User: The target, a bacterial GMC oxidoreductase, has this sequence: MLYLDKDGNLHRQAAKIVCVAGNSIETPRLLLLSGTPSFPDGLANSSGHVGRNYMRHLTGTVWGHFDKPVRMYRGETMAGVIADESIHDPDRGFSGGYYMETISLGPAFMASFVEPGGWGPDFAALLDRYLNTAGMWIVGEDMPQESNRVTLNTTVKDTNGLPVPNVHYDDHANDLAMREHAYAAGQRVYEAVGAQTSHHTPPYPSTHNLGTARMSERPEDGVVDKWGRTHDVKNLFISDGSVFTTGAAANPTLTIVALAIRQAEYIAEALRTGEV

The starting minibinder is: GVLLEVVDGSDLPDDVIIFIFPFYDYDDDDGGTITVVIVITRNRKTGRIRIRIRIIRSNGDVTTINL

Predicted starting complex, target first:
């Protein structure tokens, strides 16, 4: 492990075992920046999969407009969840699932999501729309694609002169089908509870990043084995969401902890037997 | 920032394990990374475990916590 201090002094720390626990942007960036003559495309990247298969969840919003105040601002964020569609059902025309969560936003933030480019100048009309509006966040599984990826920026660098990450993301056809189903389902929910009108708004950014150092059985198909050990570097392990092969609709935190415990047991045995 | 280096496996310390937690620092105007590094060492004579935490900021500031 190498780092520079603020005085420009280089520090080195050697280790028998190195474990990386970042996220699906910073973990692949570290590996890509750590290229050597033996690994010219980045450390642990003999397969070319480091940074590829970036997932961020399916996202979207659905709105219901009522003839009576619903007072969205009185609800807690994520206070209500609709999970009926969270299980895989191929009869819907897509793989995976999604759920919907209630929104709690102030008038200014709601305006940015409901009508990008501004609401009319009448404050009373804006306030009446806000009071009579309810919304739901759509959260779902997105499909892995090799073209969805983290790369190094060739021109923009951080304060240490190291390339910043570039993230490329396009929706999969499965994601488009899931989002259309979710929009229709969410609008039907609002119509069923007495909304006068309903609509949806474009996808929002997600913080649930996965997949950029994916598990595989074969070294050519991924970055790590079932233990989170890199195929290329026997003493390098990864224990964050970057090792996931598929997205889940739910928060992956418990799965990450379970995999980390399993990895720690494997490392302890491998050290005892001399395998590492 | 933090980087990884491949060295000769015969020179690796058998008693040292490193955990690296690379984080994005949203409060850094320069778009830098905060990296938390946990260095675990075992004394070969006593079997005593030493834990050091290093917080490496994008500006090169390093904080060390000995446990």
């Amino acid at each position: 492990m190498l780092y520079l201090d603020k005085d420009g002094n280089l520090h080195r720390q050697a280790a028998k075992i190195v474990c990386v626990a970042g996220n699906s942007i910073e973990t692949p960036r570290l590996l890509l920046l750590s290229g050597t003559p033996s690994f010219p495309d980045g450390l642990a990247n003999s397969s070319g999969h480091v940074g590829r298969n970036y997932m961020r969840h399916l996202t979207g919003t659905v709105w219901g407009h009522f003839d009576k105040p619903v007072r969205m601002y009185r609800g807690e964020t994520m206070a209500g969840v609709i999970a009926d569609e969270s299980i895989h059902d191929p009869d819907r025309g897509f793989s995976g699932g999604y759920y919907m969560e209630t929104i709690s936003l102030g008038p200014a933030f709601m305006a940015s999501f409901v009508e990008p480019g501004g609401w009319g100048p009448d404050f009373a009309a804006l306030l009446d729309r806000y009071l009579n509006t309810a919304g739901m966040w759509i959260v779902g599984e997105d499909m892995p694609q090799e073209s969805n990826r983290v790369t190094l920026n060739t021109t923009v660098k951080d304060t240490n002169g190291l390339p910043v990450p570039n993230v490329h993301y396009d929706d999969h056809a499965n994601d488009l089908a899931m989002r259309e189903h979710a929009y229709a389902a969410g609008q039907r929910v609002y119509e069923a509870v007495g909304a006068q009108t309903s609509h949806h708004t474009p996808p929002y950014p997600s913080t649930h990043n996965l997949g950029t150092a994916r598990m595989s059985e074969r070294p050519e198909d991924g970055v790590v084995d079932k233990w989170g050990r890199t195929h290329d570097v026997k003493n390098l392990f990864i224990s964050d969401g970057s090792v996931f092969t598929t997205g889940a609709a739910a928060n992956p935190t418990l799965t990450i902890v379970a995999l980390a415990i399993r990895q720690a047991e494997y490392i302890a045995e491998a050290l005892r037997t001399g395998e590492v | 920032g933090v980087l990884l280096e491949v060295v000769d496996g015969s020179d690796l310390p058998d008693d040292v394990i490193i955990f690296i937690f690379p984080f994005y620092d949203y409060d850094d105007d320069d778009g830098g990374t905060i990296t938390v590094v946990i260095v675990i060492t075992r004394n070969r004579k006593t079997g005593r475990i030493r834990i050091r935490i290093r917080i490496i900021r994008s500006n090169g500031d390093v904080t060390t916590i000995n446990l």

Where do they meet?

Expert: The binder's first strand pairs with the target's strand around I17 and C19. Its N-terminal loop lies beside target M1, L2 and L30, while its other strands reach target Y3, K6, Q13, E26 and R29. All structures and binding outcomes here are computed, not measured.

User: What does R54Q do in the binder's third strand?

Expert: It is predicted to boost binding and becomes the running best. The arginine only grazes target Y3 and Q13, whereas the shorter, neutral glutamine hydrogen-bonds to Y3. Binder R52 also gains a hydrogen bond to Q13, so better polar pairing probably explains the gain.

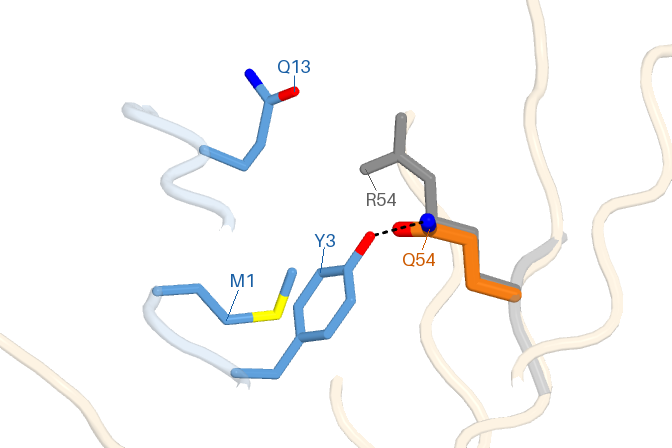
R54Q near target M1, Y3 and Q13, with the old side chain gray, the new one orange and target residues blue. These views use one predicted model apiece and draw its polar contacts as dashes; the discussion ignores those that don't recur across predictions.

User: And E5F/V16R?

Expert: This mutant is predicted to destabilize the complex severely, leaving no reliable pose. Phenylalanine cannot keep the salt bridge from binder loop residue E5 to target R12. Arginine replaces a valine resting on target A15 and brings positive charge near target K16. Either could be responsible.

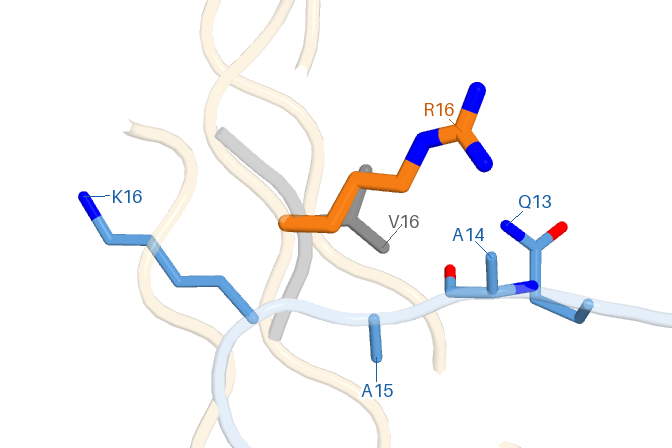
V16R laid onto the earlier design's pose, with target Q13, A14, A15 and K16.

User: What about I17V/I18M/S58A?

Expert: Predicted binding is improved, making this the running best. In the first strand, V17 still meets target I17, and flexible M18 keeps the isoleucine's contacts while also reaching target V18. Loop residue A58 retains the backbone hydrogen bonds to target T159 and N160, and binder V6 gains contact with target V233. Fuller packing may be the reason, though no mutation is isolated.

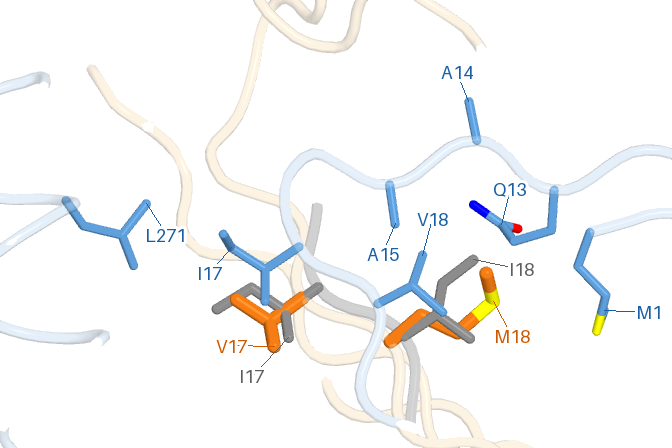
I18M and I17V with target M1, Q13, A14, A15, I17, V18 and L271.

User: How does V16I/F21Y fare, in that same strand?

Expert: Predicted binding is essentially unchanged, so the running best stays. Binder I16 keeps the contact with target A15 and the backbone pairing, and Y21 rests on target A21 as phenylalanine does. The extra methyl and hydroxyl find no new partners, while binder L12 loses target A14.

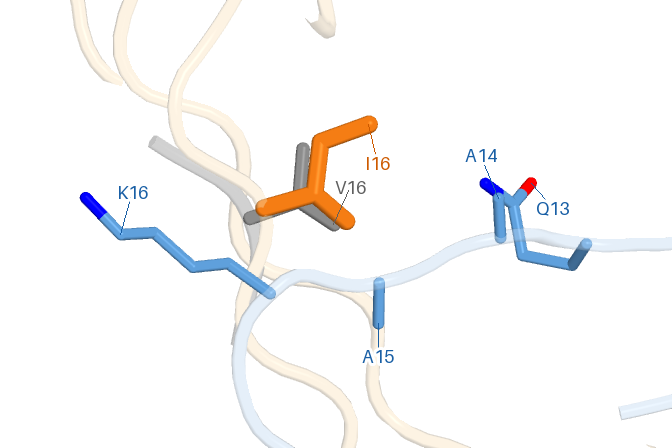
V16I with target Q13, A14, A15 and K16.

User: What happens with L3K/G9V in the N-terminal loop?

Expert: The pair is computed to be favorable and is carried forward as the running best. Binder K3 keeps the backbone hydrogen bond to target L2 but gives up leucine's packing on target L33. V9 only brushes target A14, A15 and K16, where glycine brushes K16, and binder L12 loses contact with K16. These contacts don't explain the gain.

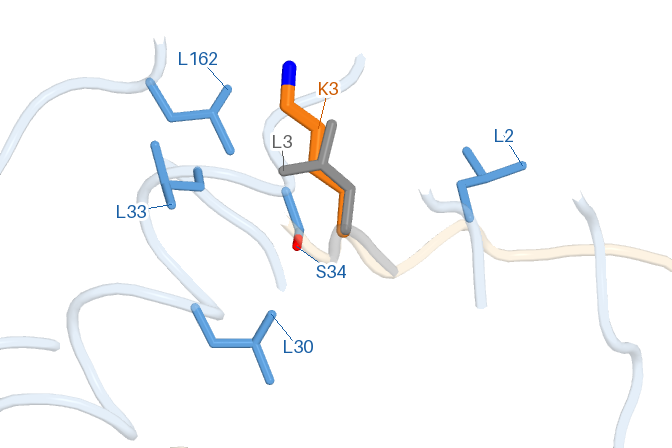
L3K with target L2, L30, L33, S34 and L162.

User: And E5L/Y24P/I56V?

Expert: These mutations are expected to hurt badly, and no dependable pose emerges. Leucine cannot form the salt bridge to target R12, and valine shortens a side chain lying against target Y3. Binder Y24 hardly contacts target E26, but proline could distort the first strand.

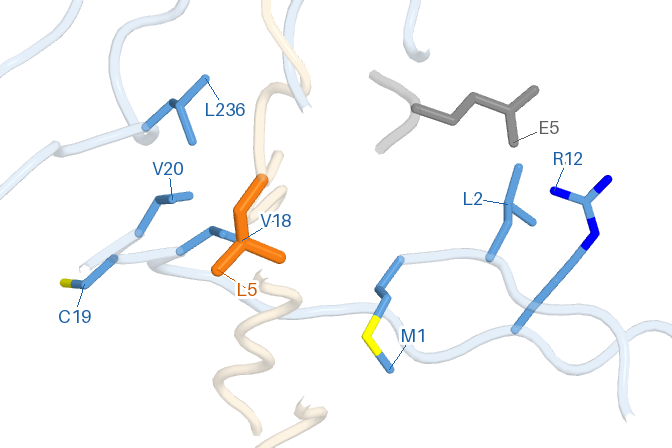
E5L laid onto the earlier design's pose, with target M1, L2, R12, V18, C19, V20 and L236.

User: What does V6L/I20F/A58L give?

Expert: Predicted binding is sharply reduced, with no trustworthy pose. In the running best, binder V6 touches target V233, I20 sits against target M1 and V18 within the paired strand, and A58 skims target T159 and N160. Each replacement is larger, so crowding is plausible, although its location is unclear.

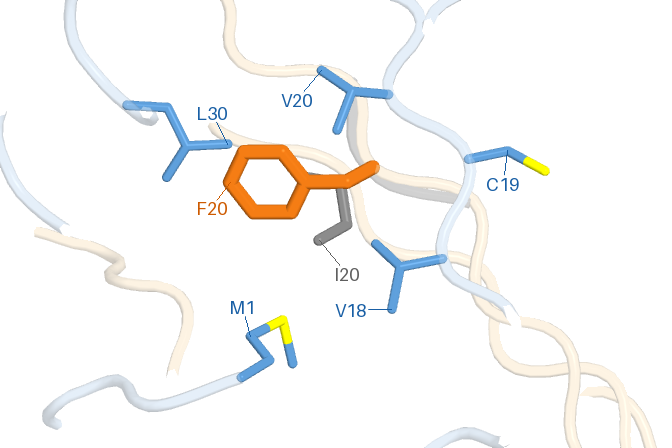
I20F with target M1, V18, C19, V20 and L30.

User: How about L12E/T33F?

Expert: It is predicted to diminish binding. Binder loop residue 12 trades packing on target A14 and A15 for contact and a backbone hydrogen bond with target K16. In the second strand, F33 still touches target E26 but lacks threonine's hydrogen bonds to E26 and R29. A nonpolar ring probably suits those charged residues poorly, though L12E may contribute.

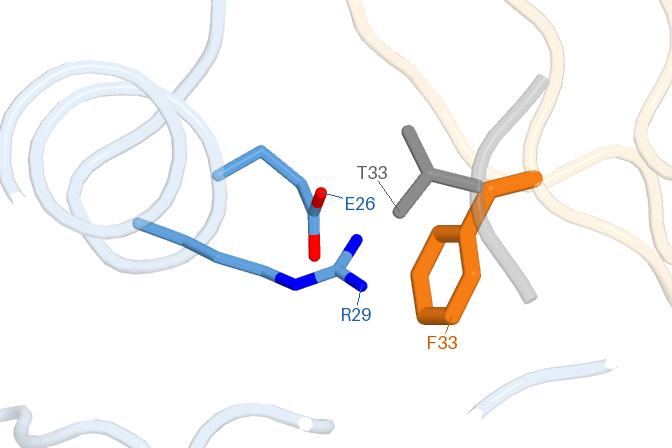
T33F with target E26 and R29.

User: What is the outcome for K3R/L4K/D30E?

Expert: The mutant is computed to be highly unfavorable and yields no credible pose. Binder L4 normally nestles against target M1, L30 and L43, a greasy patch ill suited to lysine's charge. That makes L4K the likeliest cause, since the other loop mutations preserve charge, but it remains an inference.

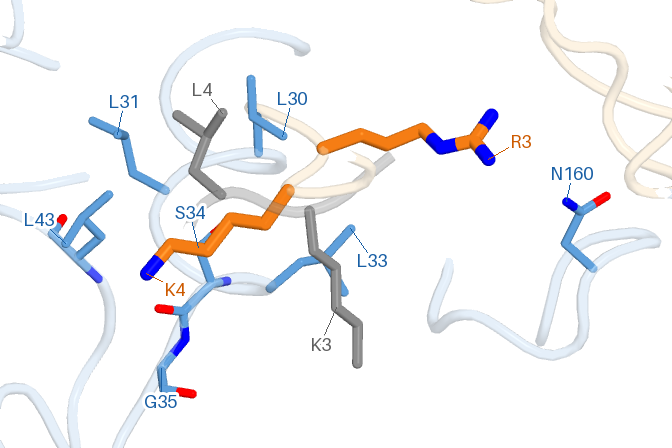
L4K and K3R laid onto the earlier design's pose, with target L30, L31, L33, S34, G35, L43 and N160.

User: And V2E/I56F/N59D?

Expert: Together they are predicted to destabilize the complex greatly. Binder E2 still touches target M1, now placing charge beside a nonpolar residue, and D59 stays peripheral. F56 reaches target M1 as well as Y3, but binder G60 loses its backbone bond to target K6, V62 loses Y3, and M18 loses target V18. The bulky ring may push the fourth strand away.

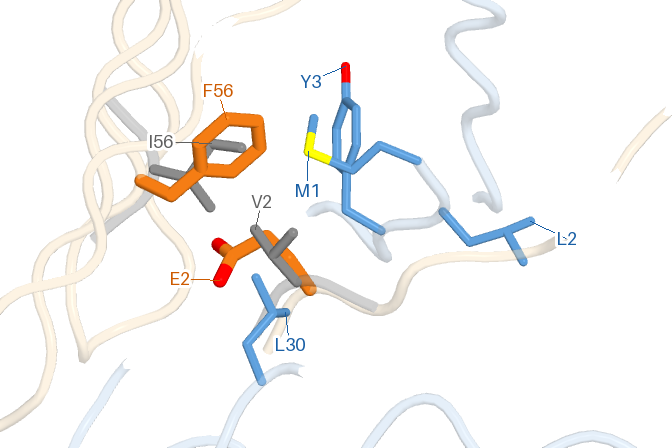
V2E and I56F with target M1, L2, Y3 and L30.

User: What does L4V do alone?

Expert: It leaves predicted binding about the same and is not kept. Valine holds on to target L30 and L43 and the backbone hydrogen bond to target S34, but no longer reaches M1. Binder V6 gains target F39 while M18 loses target V18. The patch apparently accepts a smaller hydrophobic residue.

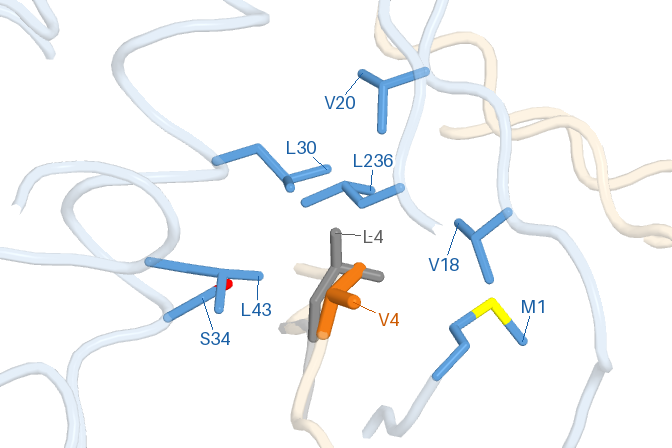
L4V with target M1, V18, V20, L30, S34, L43 and L236.

User: What about K3E/V17A/Q54N?

Expert: This combination is expected to hurt. Binder E3 keeps the backbone bond to target L2, but A17 only grazes target I17, and N54 loses the hydrogen bond to target Y3. Both side chains seem too short for their partners, though the charge reversal could also matter.

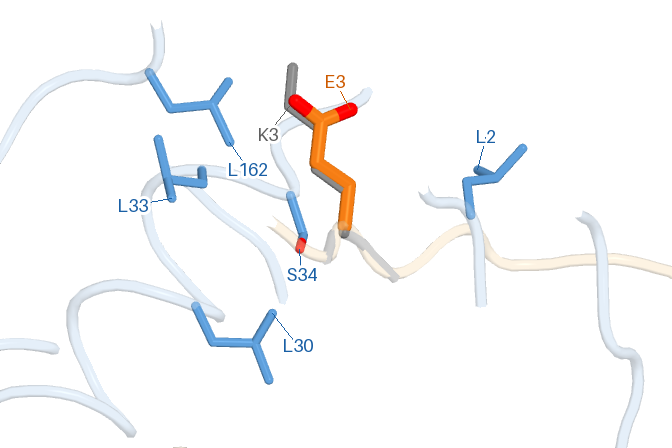
K3E with target L2, L30, L33, S34 and L162.

User: And E5F/F19M/R44V?

Expert: Predicted binding is drastically reduced, and the pose becomes unreliable. Valine removes a binder loop charge that may repel target K16, but the mutant also gives up the salt bridge to target R12 and replaces the ring lying on target C19. Any relief is apparently outweighed.

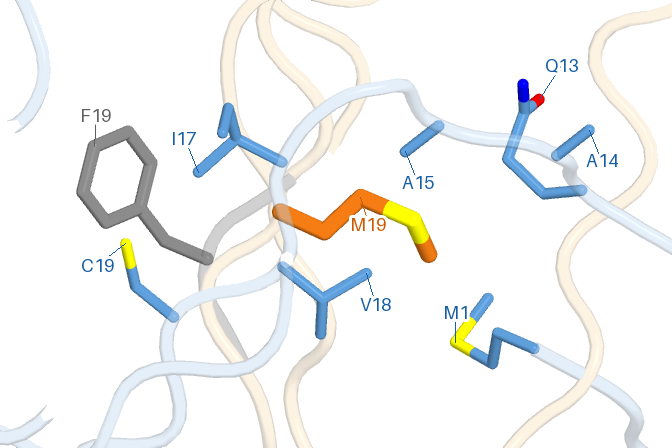
F19M laid onto the earlier design's pose, with target M1, Q13, A14, A15, I17, V18 and C19.

User: How does E5L/G60N fare?

Expert: It is predicted to diminish binding severely, again without a convincing pose. Binder G60 makes a backbone bond to target K6 in a geometry that may need glycine. Every mutant replacing binder E5 loses its pose, which points to the R12 salt bridge, although E5 never changes alone.

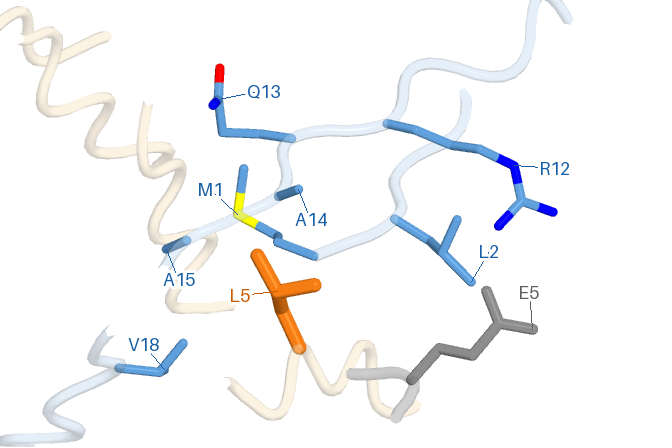
E5L laid onto the earlier design's pose, with target M1, L2, R12, Q13, A14, A15 and V18.

User: And Y24L/T33Y?

Expert: The pair is computed to be unfavorable. Binder L24 has no stable target contact, and Y33 leaves target E26 and R29 to skim D158, N160 and L162. Binder P22 and F23 gain packing, but that apparently fails to replace threonine's hydrogen bonds.

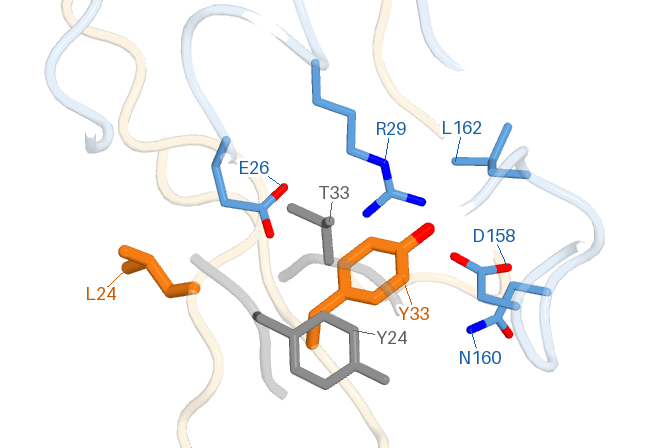
T33Y and Y24L with target E26, R29, D158, N160 and L162.

User: Which design is best overall?

Expert: The one carrying L3K/G9V/I17V/I18M/R54Q/S58A, whose predicted binding is greatly improved over the start, with a confidently modelled interface: GVKLEVVDVSDLPDDVVMFIFPFYDYDDDDGGTITVVIVITRNRKTGRIRIRIQIIRANGDVTTINL

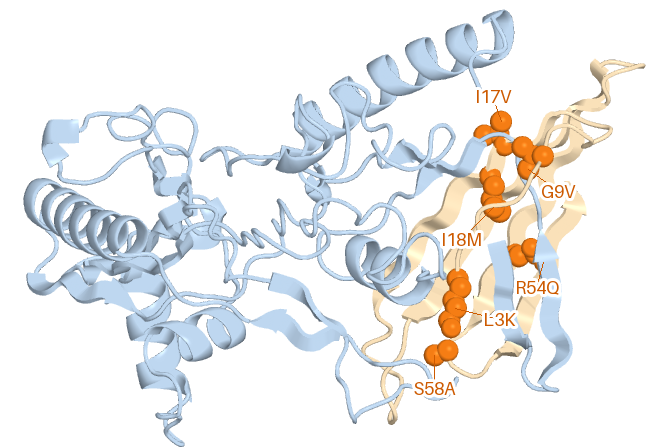
The final complex, with the target pale blue, the binder pale orange and side chains that differ from the start as orange spheres.

User: What does this target want from a binder?

Expert: The predictions favor a largely hydrophobic strand at binder positions 16 to 22, pairing with target K16 through A21, with M18 and I20 against target M1 and V18. Binder position 4 suits leucine or valine, facing target L30 and L43. Around that core, they favor binder E5 for target R12, a small polar T33 for E26 and R29, Q54 and I56 for Y3, and G60 and D61 for K6.

They argue against charge at binder positions 2, 4 and 16, aromatic rings at 20, 33 and 56, nonpolar replacements for E5, and side chains as short as alanine at 17 or asparagine at 54. These cautions come from combined mutations, so each is less certain than the single-mutation evidence for Q54.